# Side-chain swaps in a minibinder against an acyl-CoA thioester hydrolase

An exposed β-strand offers backbone hydrogen bonds to a partner, but that partner must also suit the mixture of oily and charged side chains around it. This is the problem facing a 76-residue minibinder against an acyl-CoA thioester hydrolase from Gammaproteobacteria.

Target sequence: MSAKYFSEQFNPRFNDTDALGHINNTMVPVWFEGARDPVFRWFSPELDTTDWRLILAKIDVSFIDQMYYGKPMEVRTYIGRIGGSSFDVYQELWQNNKCCASGTAVMVHYNYQQQKSVKIPEEVLIQMNQYLHNLKSD

Starting binder: GKTFIKTVKIKVSKKDYIKMSQSDVFDIFRKIARKVIKEFREENDDDDDDSIYPFSFKILYDDDDDTLSFTIKITQ

The predicted pose of the binder on its target:
């Protein structure tokens, strides 16, 4: 069974382009971050920045193919790995039915007052497992 | 194929890092990436650079030595 994913569709802006009409690749991590809001809501339902519960420990992004102004894009967001207090958010950027970029953000569930990582809550783990991008097929 | 790799490290305490927004981190990344790509183009002496080079990057915070690292890899 295929994993669920969150889908965010958008149109790139003119200011996101270079002089050749190609999308500036440095925008990709910004779009990936914006598409993580549904994942953030598992931990902070109101997206309240004064009660934030996640730290970004690492991000990897690979640019696979060119992207163009004037055509819609889609970010697909999966969970890539689930640890005790950390997890991976795996994302793909699609245009014209091609995956043009992919990346992984390692997030840590964190208590800012205690300055310690904390275990992922059981109710969040249930949600995460539905979105786990599994290499094995059934 | 040719591979060009550049790593830039910034000293940031964990206390300061947890206060940084991801937007702050990405602003730094974008400045570094522009500079690294410019260096790559200059080293290849490519005045007619219509080609797009696949690249990847990694951003890593290491709290053992309080560094925020930006690695950019360009492959031809």
């Amino acid at each position: 069974m295929s994993a669920k994913y969150f889908s965010e569709q958008f149109n790139p802006r003119f200011n996101d382009t270079d002089a050749l009409g190609h999308i500036n690749n440095t925008m990709v991590p910004v779009w990936f971050e914006g598409a993580r809001d549904p994942v953030f809501r598992w931990f902070s339902p109101e997206l309240d920045t004064t009660d934030w519960r996640l730290i970004l420990a690492k991000i990897d992004v690979s640019f696979i193919d060119q992207m163009y102004y004037g055509k819609p894009m889609e970010v697909r967001t999966y969970i890539g790995r689930i640890g005790g207090s950390s997890f991976d958010v795996y994302q793909e950027l699609w245009q014209n039915n091609k995956c043009c970029a992919s990346g992984t953000a390692v997030m840590v569930h964190y208590n800012y007052q205690q300055q310690k990582s904390v275990k992922i809550p059981e109710e969040v783990l249930i949600q995460m497992n539905q979105y786990l991008h599994n290499l094995k097929s059934d | 194929g040719k591979t060009f790799i550049k790593t830039v490290k910034i000293k940031v305490s964990k206390k300061d890092y947890i206060k940084m927004s991801q937007s702050d981190v990405f602003d730094i990344f974008r400045k570094i990436a522009r500079k690294v790509i410019k260096e790559f183009r200059e080293e290849n002496d490519d005045d007619d650079d219509d080609s797009i080079y696949p690249f990847s990057f990694k951003i890593l915070y290491d709290d053992d030595d309080d560094t925020l690292s930006f690695t950019i890899k360009i492959t031809q």

The binder's second strand pairs with the target strand from Ala57 to Phe63. Its first helix meets target Ile55, Tyr110 and Tyr112, and its second lies against the target's helical surface from Thr26 to Arg36. All structures and binding effects here are computed predictions, not measurements. Each round alters the working design, the best so far, and is compared with it.

## Round 1: I18E and I52K

I18E with I52K gives a predicted loss. In the binder's first helix, Glu18 keeps target Tyr112 but loses Ile55 and Tyr110, while loop residue Lys52 lets go of target Gln66. Either new charge may be a poor substitute for nonpolar packing, and neither is kept.

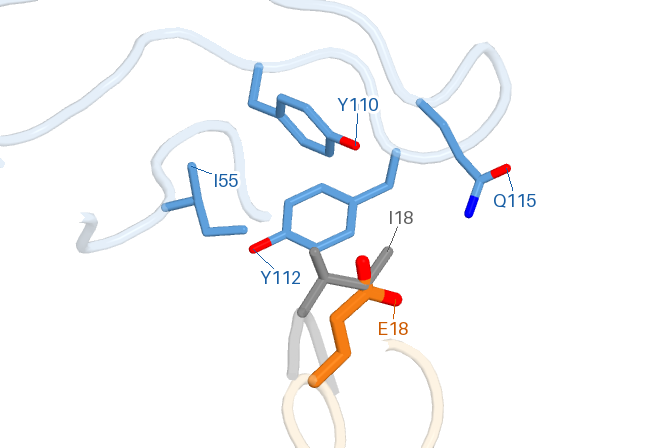
I18E beside target Ile55, Tyr110 and Tyr112, with the old side chain gray, the new one orange and target residues blue. Only one of the repeated predictions is pictured each time, with dashes for its possible hydrogen bonds; some don't hold up in repeat predictions, and the text doesn't count them.

## Round 2: S56R and K58I

With S56R and K58I, the modelled interaction gets stronger. Both binder strand positions previously only grazed the target. Now Arg56 forms a salt bridge with target Asp60, and Ile58 rests against target Lys58 and Asp60. Either could explain the gain, and both enter the working design.

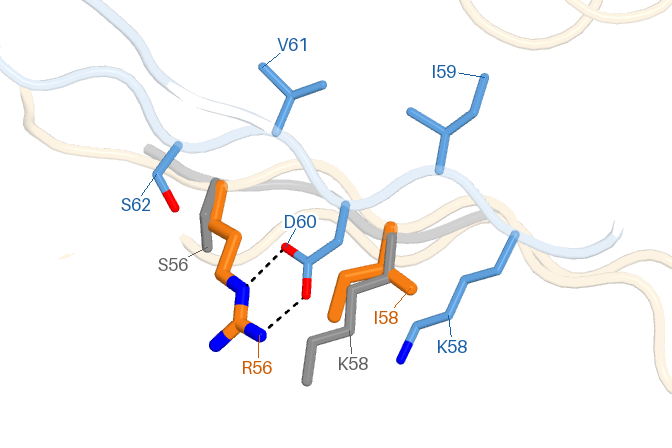
S56R and K58I opposite target Lys58, Asp60 and Ser62.

## Round 3: I18V and F55M

I18V and F55M leave predicted binding about the same. The smaller binder Val18 loses target Tyr110. On the binder strand, Met55 keeps the backbone hydrogen bond to target Phe63 but loses the ring's packing against Asn25 and Phe63. The pair is set aside.

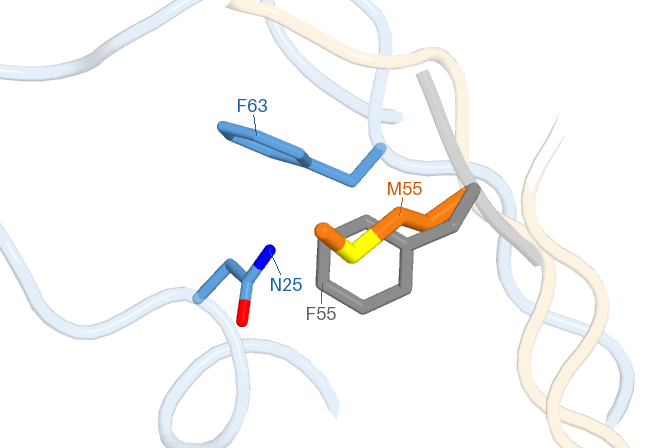
F55M near target Asn25 and Phe63.

## Round 4: F55M and L60E

Pairing F55M with L60E brings a predicted gain. Binder Met55 touches target Phe63 but not Asn25, and Glu60 lies against target Lys58 as leucine did. Opposite charges may help there, although no salt bridge appears. Both swaps are carried forward.

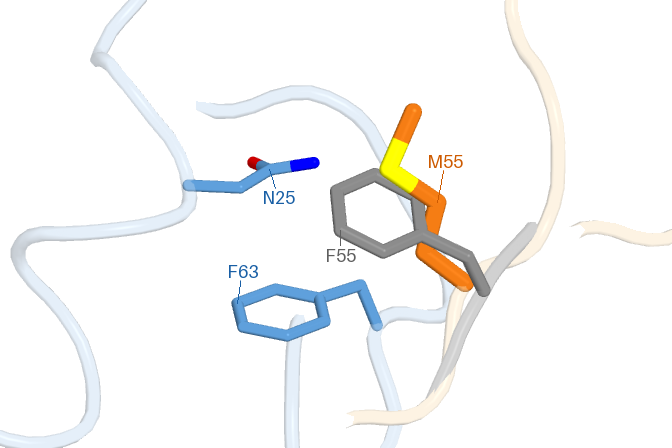
F55M with target Asn25 and Phe63.

## Round 5: I18F and I59F

The design carrying I18F and I59F is predicted to bind more weakly. Binder Phe18 adds contact with target Tyr110, and Phe59 adds packing against target Leu56 and Ile59. These extra contacts do not explain the loss, though the rings may fit awkwardly. Both isoleucines stay.

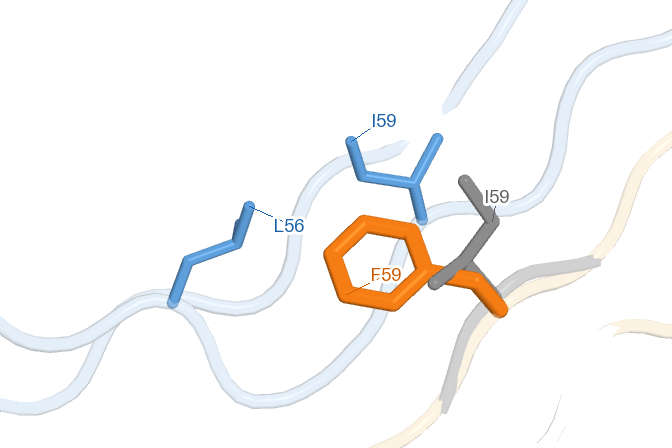
I59F beside target Leu56 and Ile59.

## Round 6: D49P and P54G

D49P and P54G make little predicted difference and are not adopted. Both sit at binder loop positions, where Pro49 touches target Leu20 as aspartate did and Gly54 only brushes target Phe63, like the proline before it.

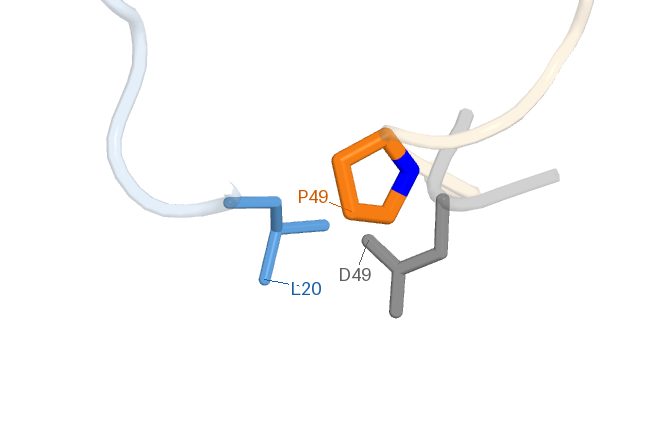
D49P next to target Leu20.

## Round 7: R30T and I59E

R30T with I59E causes a large predicted loss, and both are dropped. In the binder's second helix, Thr30 scarcely reaches target Thr26, which arginine touched. Binder Glu59 keeps its backbone hydrogen bond to target Ile59, but binder Phe26 loses contact with that residue. A carboxylate in this nonpolar neighborhood is plausibly costly, though the swaps are not tested separately.

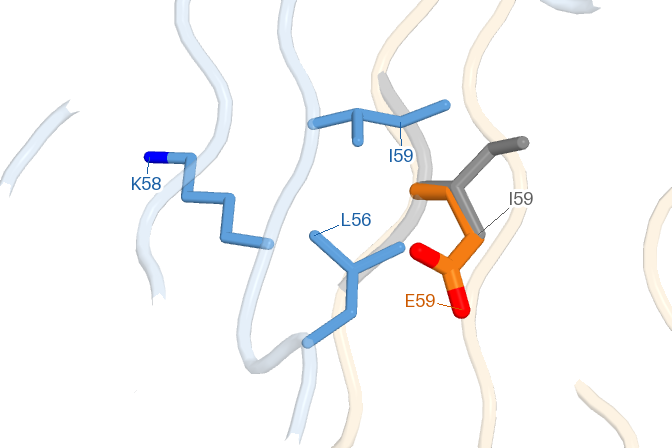
I59E among target Leu56, Lys58 and Ile59.

## Round 8: R30E and D49P

After R30E and D49P, the modelled interaction is essentially unchanged, so the working design stands. Binder Glu30 still meets target Thr26, and Pro49 still meets target Leu20. Position 30 apparently does not need a positive charge.

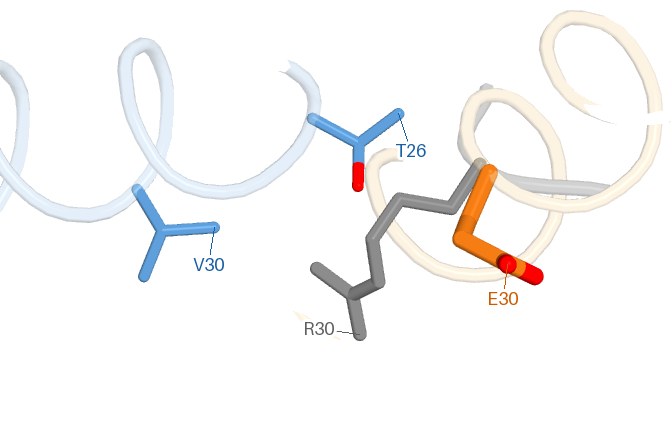
R30E near target Thr26 and Val30.

## Round 9: D49P and I58K

D49P combined with I58K weakens the modelled interaction and is discarded. Binder Pro49 retains target Leu20, but binder Lys58 loses target Asp60 and brings its charge close to the target's own Lys58. Since D49P appears in earlier neutral pairs, the lysine is the likelier cause, perhaps through repulsion.

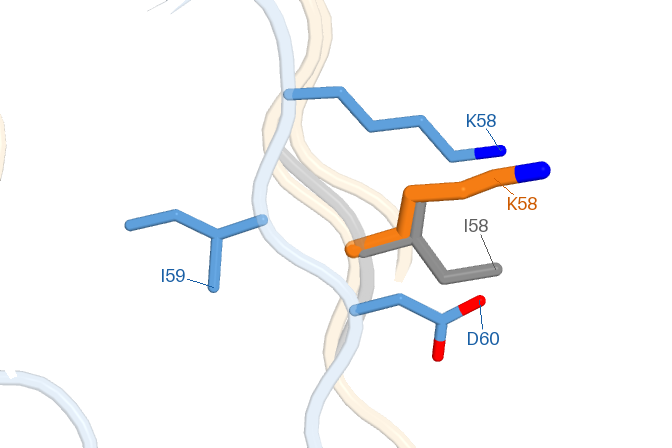
I58K opposite target Lys58, Ile59 and Asp60.

## Round 10: I18M and F57N

With I18M and F57N, the binder is predicted to bind far more weakly. Its Met18 adds target Tyr110. Its Asn57 keeps the backbone bond to target Val61 and contact with Phe63, but loses Asn25 and Thr26. Trading a large ring for a small amide probably leaves this surface poorly filled. Neither swap is kept.

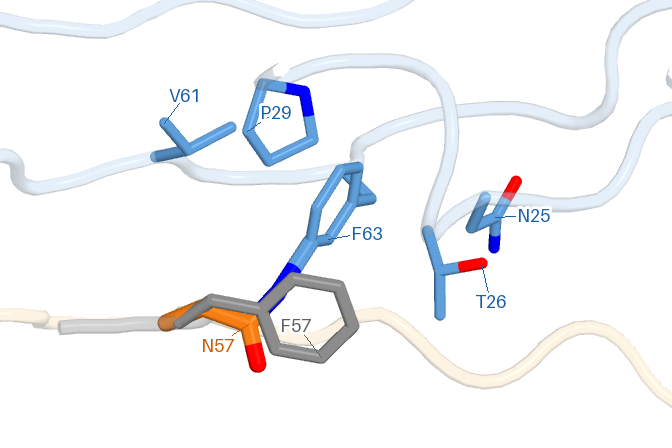
F57N among target Asn25, Thr26, Pro29, Val61 and Phe63.

## Round 11: F57W and E60G

F57W and E60G produce no clear predicted change and are left behind. Binder Trp57 loses target Asn25 but holds Thr26 and Phe63, consistent with a site that accepts aromatic rings. Binder Gly60 gives up most contact with target Lys58. Contacts from the binder's second helix also shift, so gains and losses may cancel.

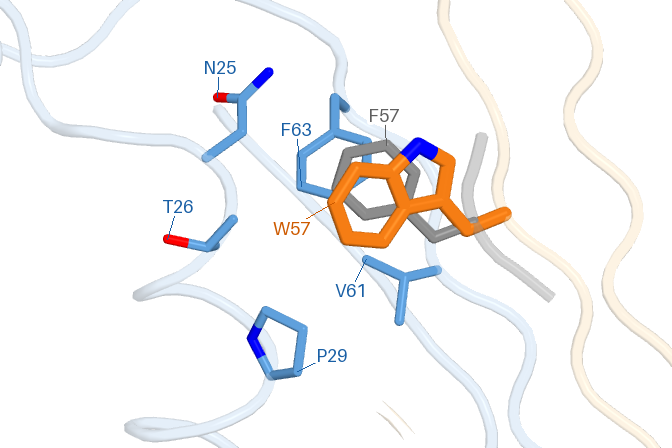
F57W with target Asn25, Thr26 and Phe63.

## Round 12: D49L and I58Y

D49L and I58Y yield a predicted loss. Binder Leu49 keeps target Leu20 and adds a hydrogen bond from its backbone to target His22. Binder Tyr58 retains target Asp60 but loses Lys58, which may outweigh that addition. The working design is unchanged.

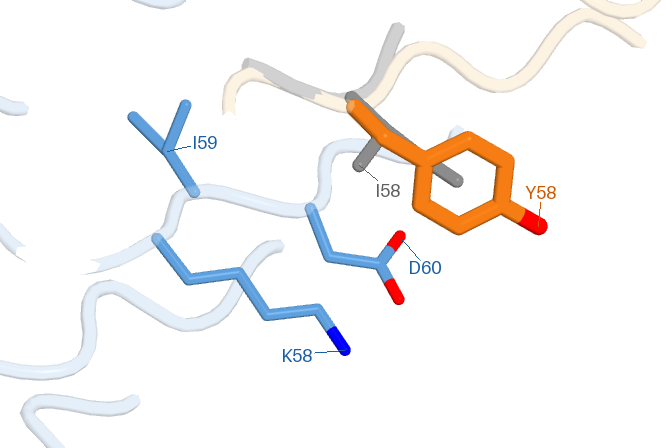
I58Y facing target Lys58, Ile59 and Asp60.

## Round 13: K14R and R56I

Under K14R and R56I, the modelled interaction gets weaker. Arg14, in the binder's first helix, largely slips off target Tyr110. Binder Ile56 trades the salt bridge with target Asp60 for packing against Ser62, and binder Ile58 also loses Asp60. Either swap could be responsible, and both are dropped.

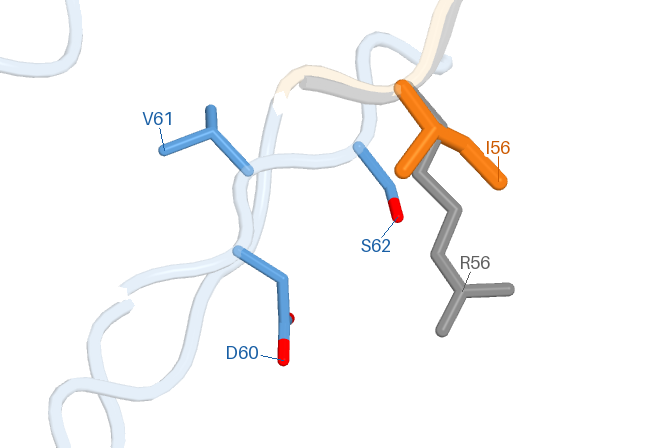
R56I beside target Asp60, Val61 and Ser62.

## Round 14: R56L and I58K

R56L plus I58K leads to a predicted loss and is not retained. Binder Leu56 cannot form the salt bridge, and binder Lys58 touches target Lys58 but no longer Asp60. The result echoes round 9, again suggesting that lysine suits this position poorly.

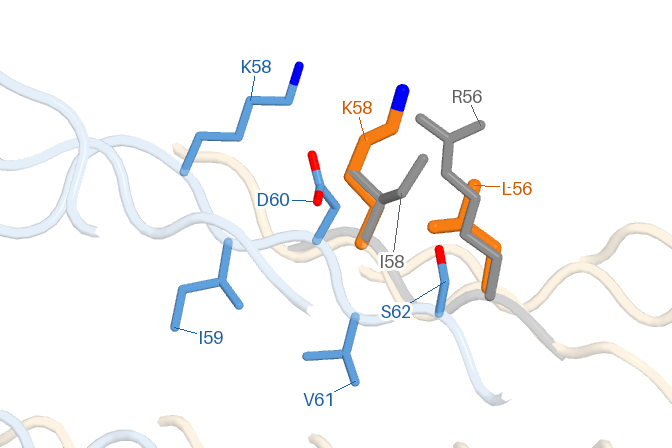
R56L and I58K along the target strand from Lys58 to Ser62.

## Round 15: I18V and D49P

I18V with D49P is predicted to bind about as tightly as the working design, which stays. Binder Val18 keeps target Ile55 and Tyr112 and here adds Tyr110, while Pro49 keeps target Leu20. A smaller branched hydrocarbon seems adequate at position 18.

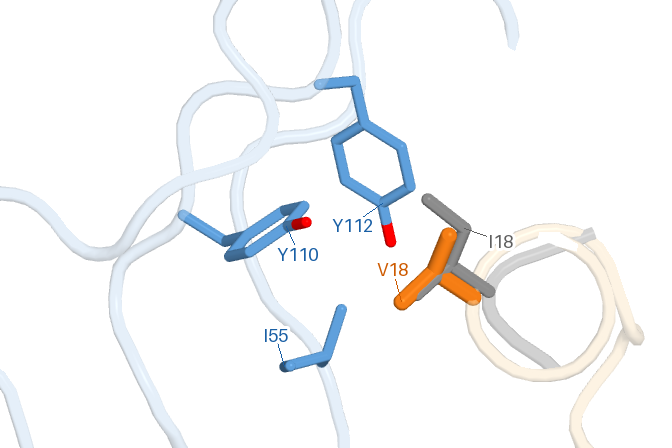
I18V against target Ile55, Tyr110 and Tyr112.

## Round 16: M55I and R56L

M55I and R56L leave the modelled interaction roughly level and are not adopted. Binder Ile55 keeps the backbone bond to target Phe63 without packing against it. Binder Leu56 forfeits the salt bridge to target Asp60, suggesting that this bridge is dispensable.

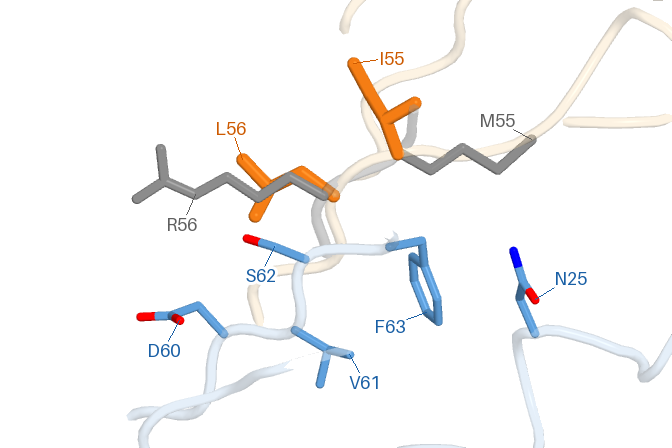
M55I and R56L near target Asp60, Ser62 and Phe63.

## Round 17: Q22E and R56S

With Q22E and R56S, the binder is predicted to bind more tightly. In its second helix, Glu22 turns a hydrogen bond with target Arg36 into a salt bridge and adds contact with Leu56, despite the nearby like charge of target Glu33. Binder Ser56 leaves target Asp60 for Ser62, and binder Phe57 shifts from target Asn25 toward Pro29 and Val61. The new bridge is a plausible contributor, though its effect is not isolated. Both swaps are kept.

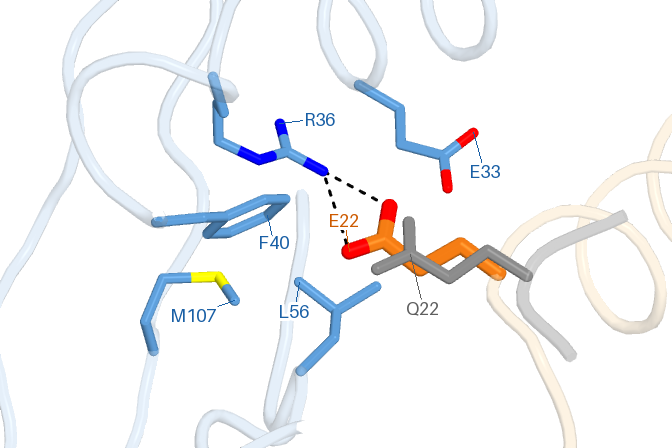
Q22E among target Glu33, Arg36 and Leu56.

## The design with Q22E, F55M, K58I and L60E

Round 17 gives the best design overall, predicted to bind far more tightly than the start. Position 56 has returned to its original serine.

Final binder: GKTFIKTVKIKVSKKDYIKMSESDVFDIFRKIARKVIKEFREENDDDDDDSIYPMSFIIEYDDDDDTLSFTIKITQ

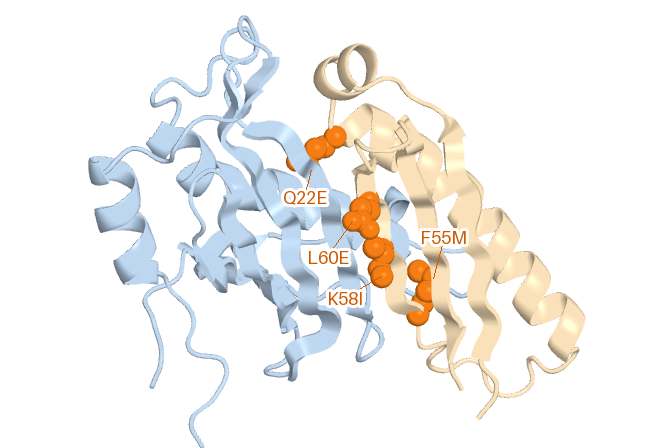
The final complex, with the target pale blue, the binder pale orange and side chains that differ from the start as orange spheres.

## What this target wants

The predictions favor a binder strand whose positions 55, 57, 59 and 61 hydrogen-bond to the target backbone. Along it, they favor an aromatic ring at 57 and isoleucine at 58 and 59. On the binder helices, they favor isoleucine or valine at 18 and glutamate at 22, facing target Arg36. Binder Glu60 beside target Lys58 may also help. Binder Tyr17, Phe26 and Phe29 contribute contacts but are never varied, while positions 49, 55 and 56 appear tolerant.

The predictions disfavor designs with lysine or tyrosine at binder position 58, or glutamate or phenylalanine at 18 or 59. The largest predicted losses accompany Glu59 and Asn57, so polar side chains at those two binder positions are the first thing to avoid. Because every swap has a partner, each of these preferences remains an inference.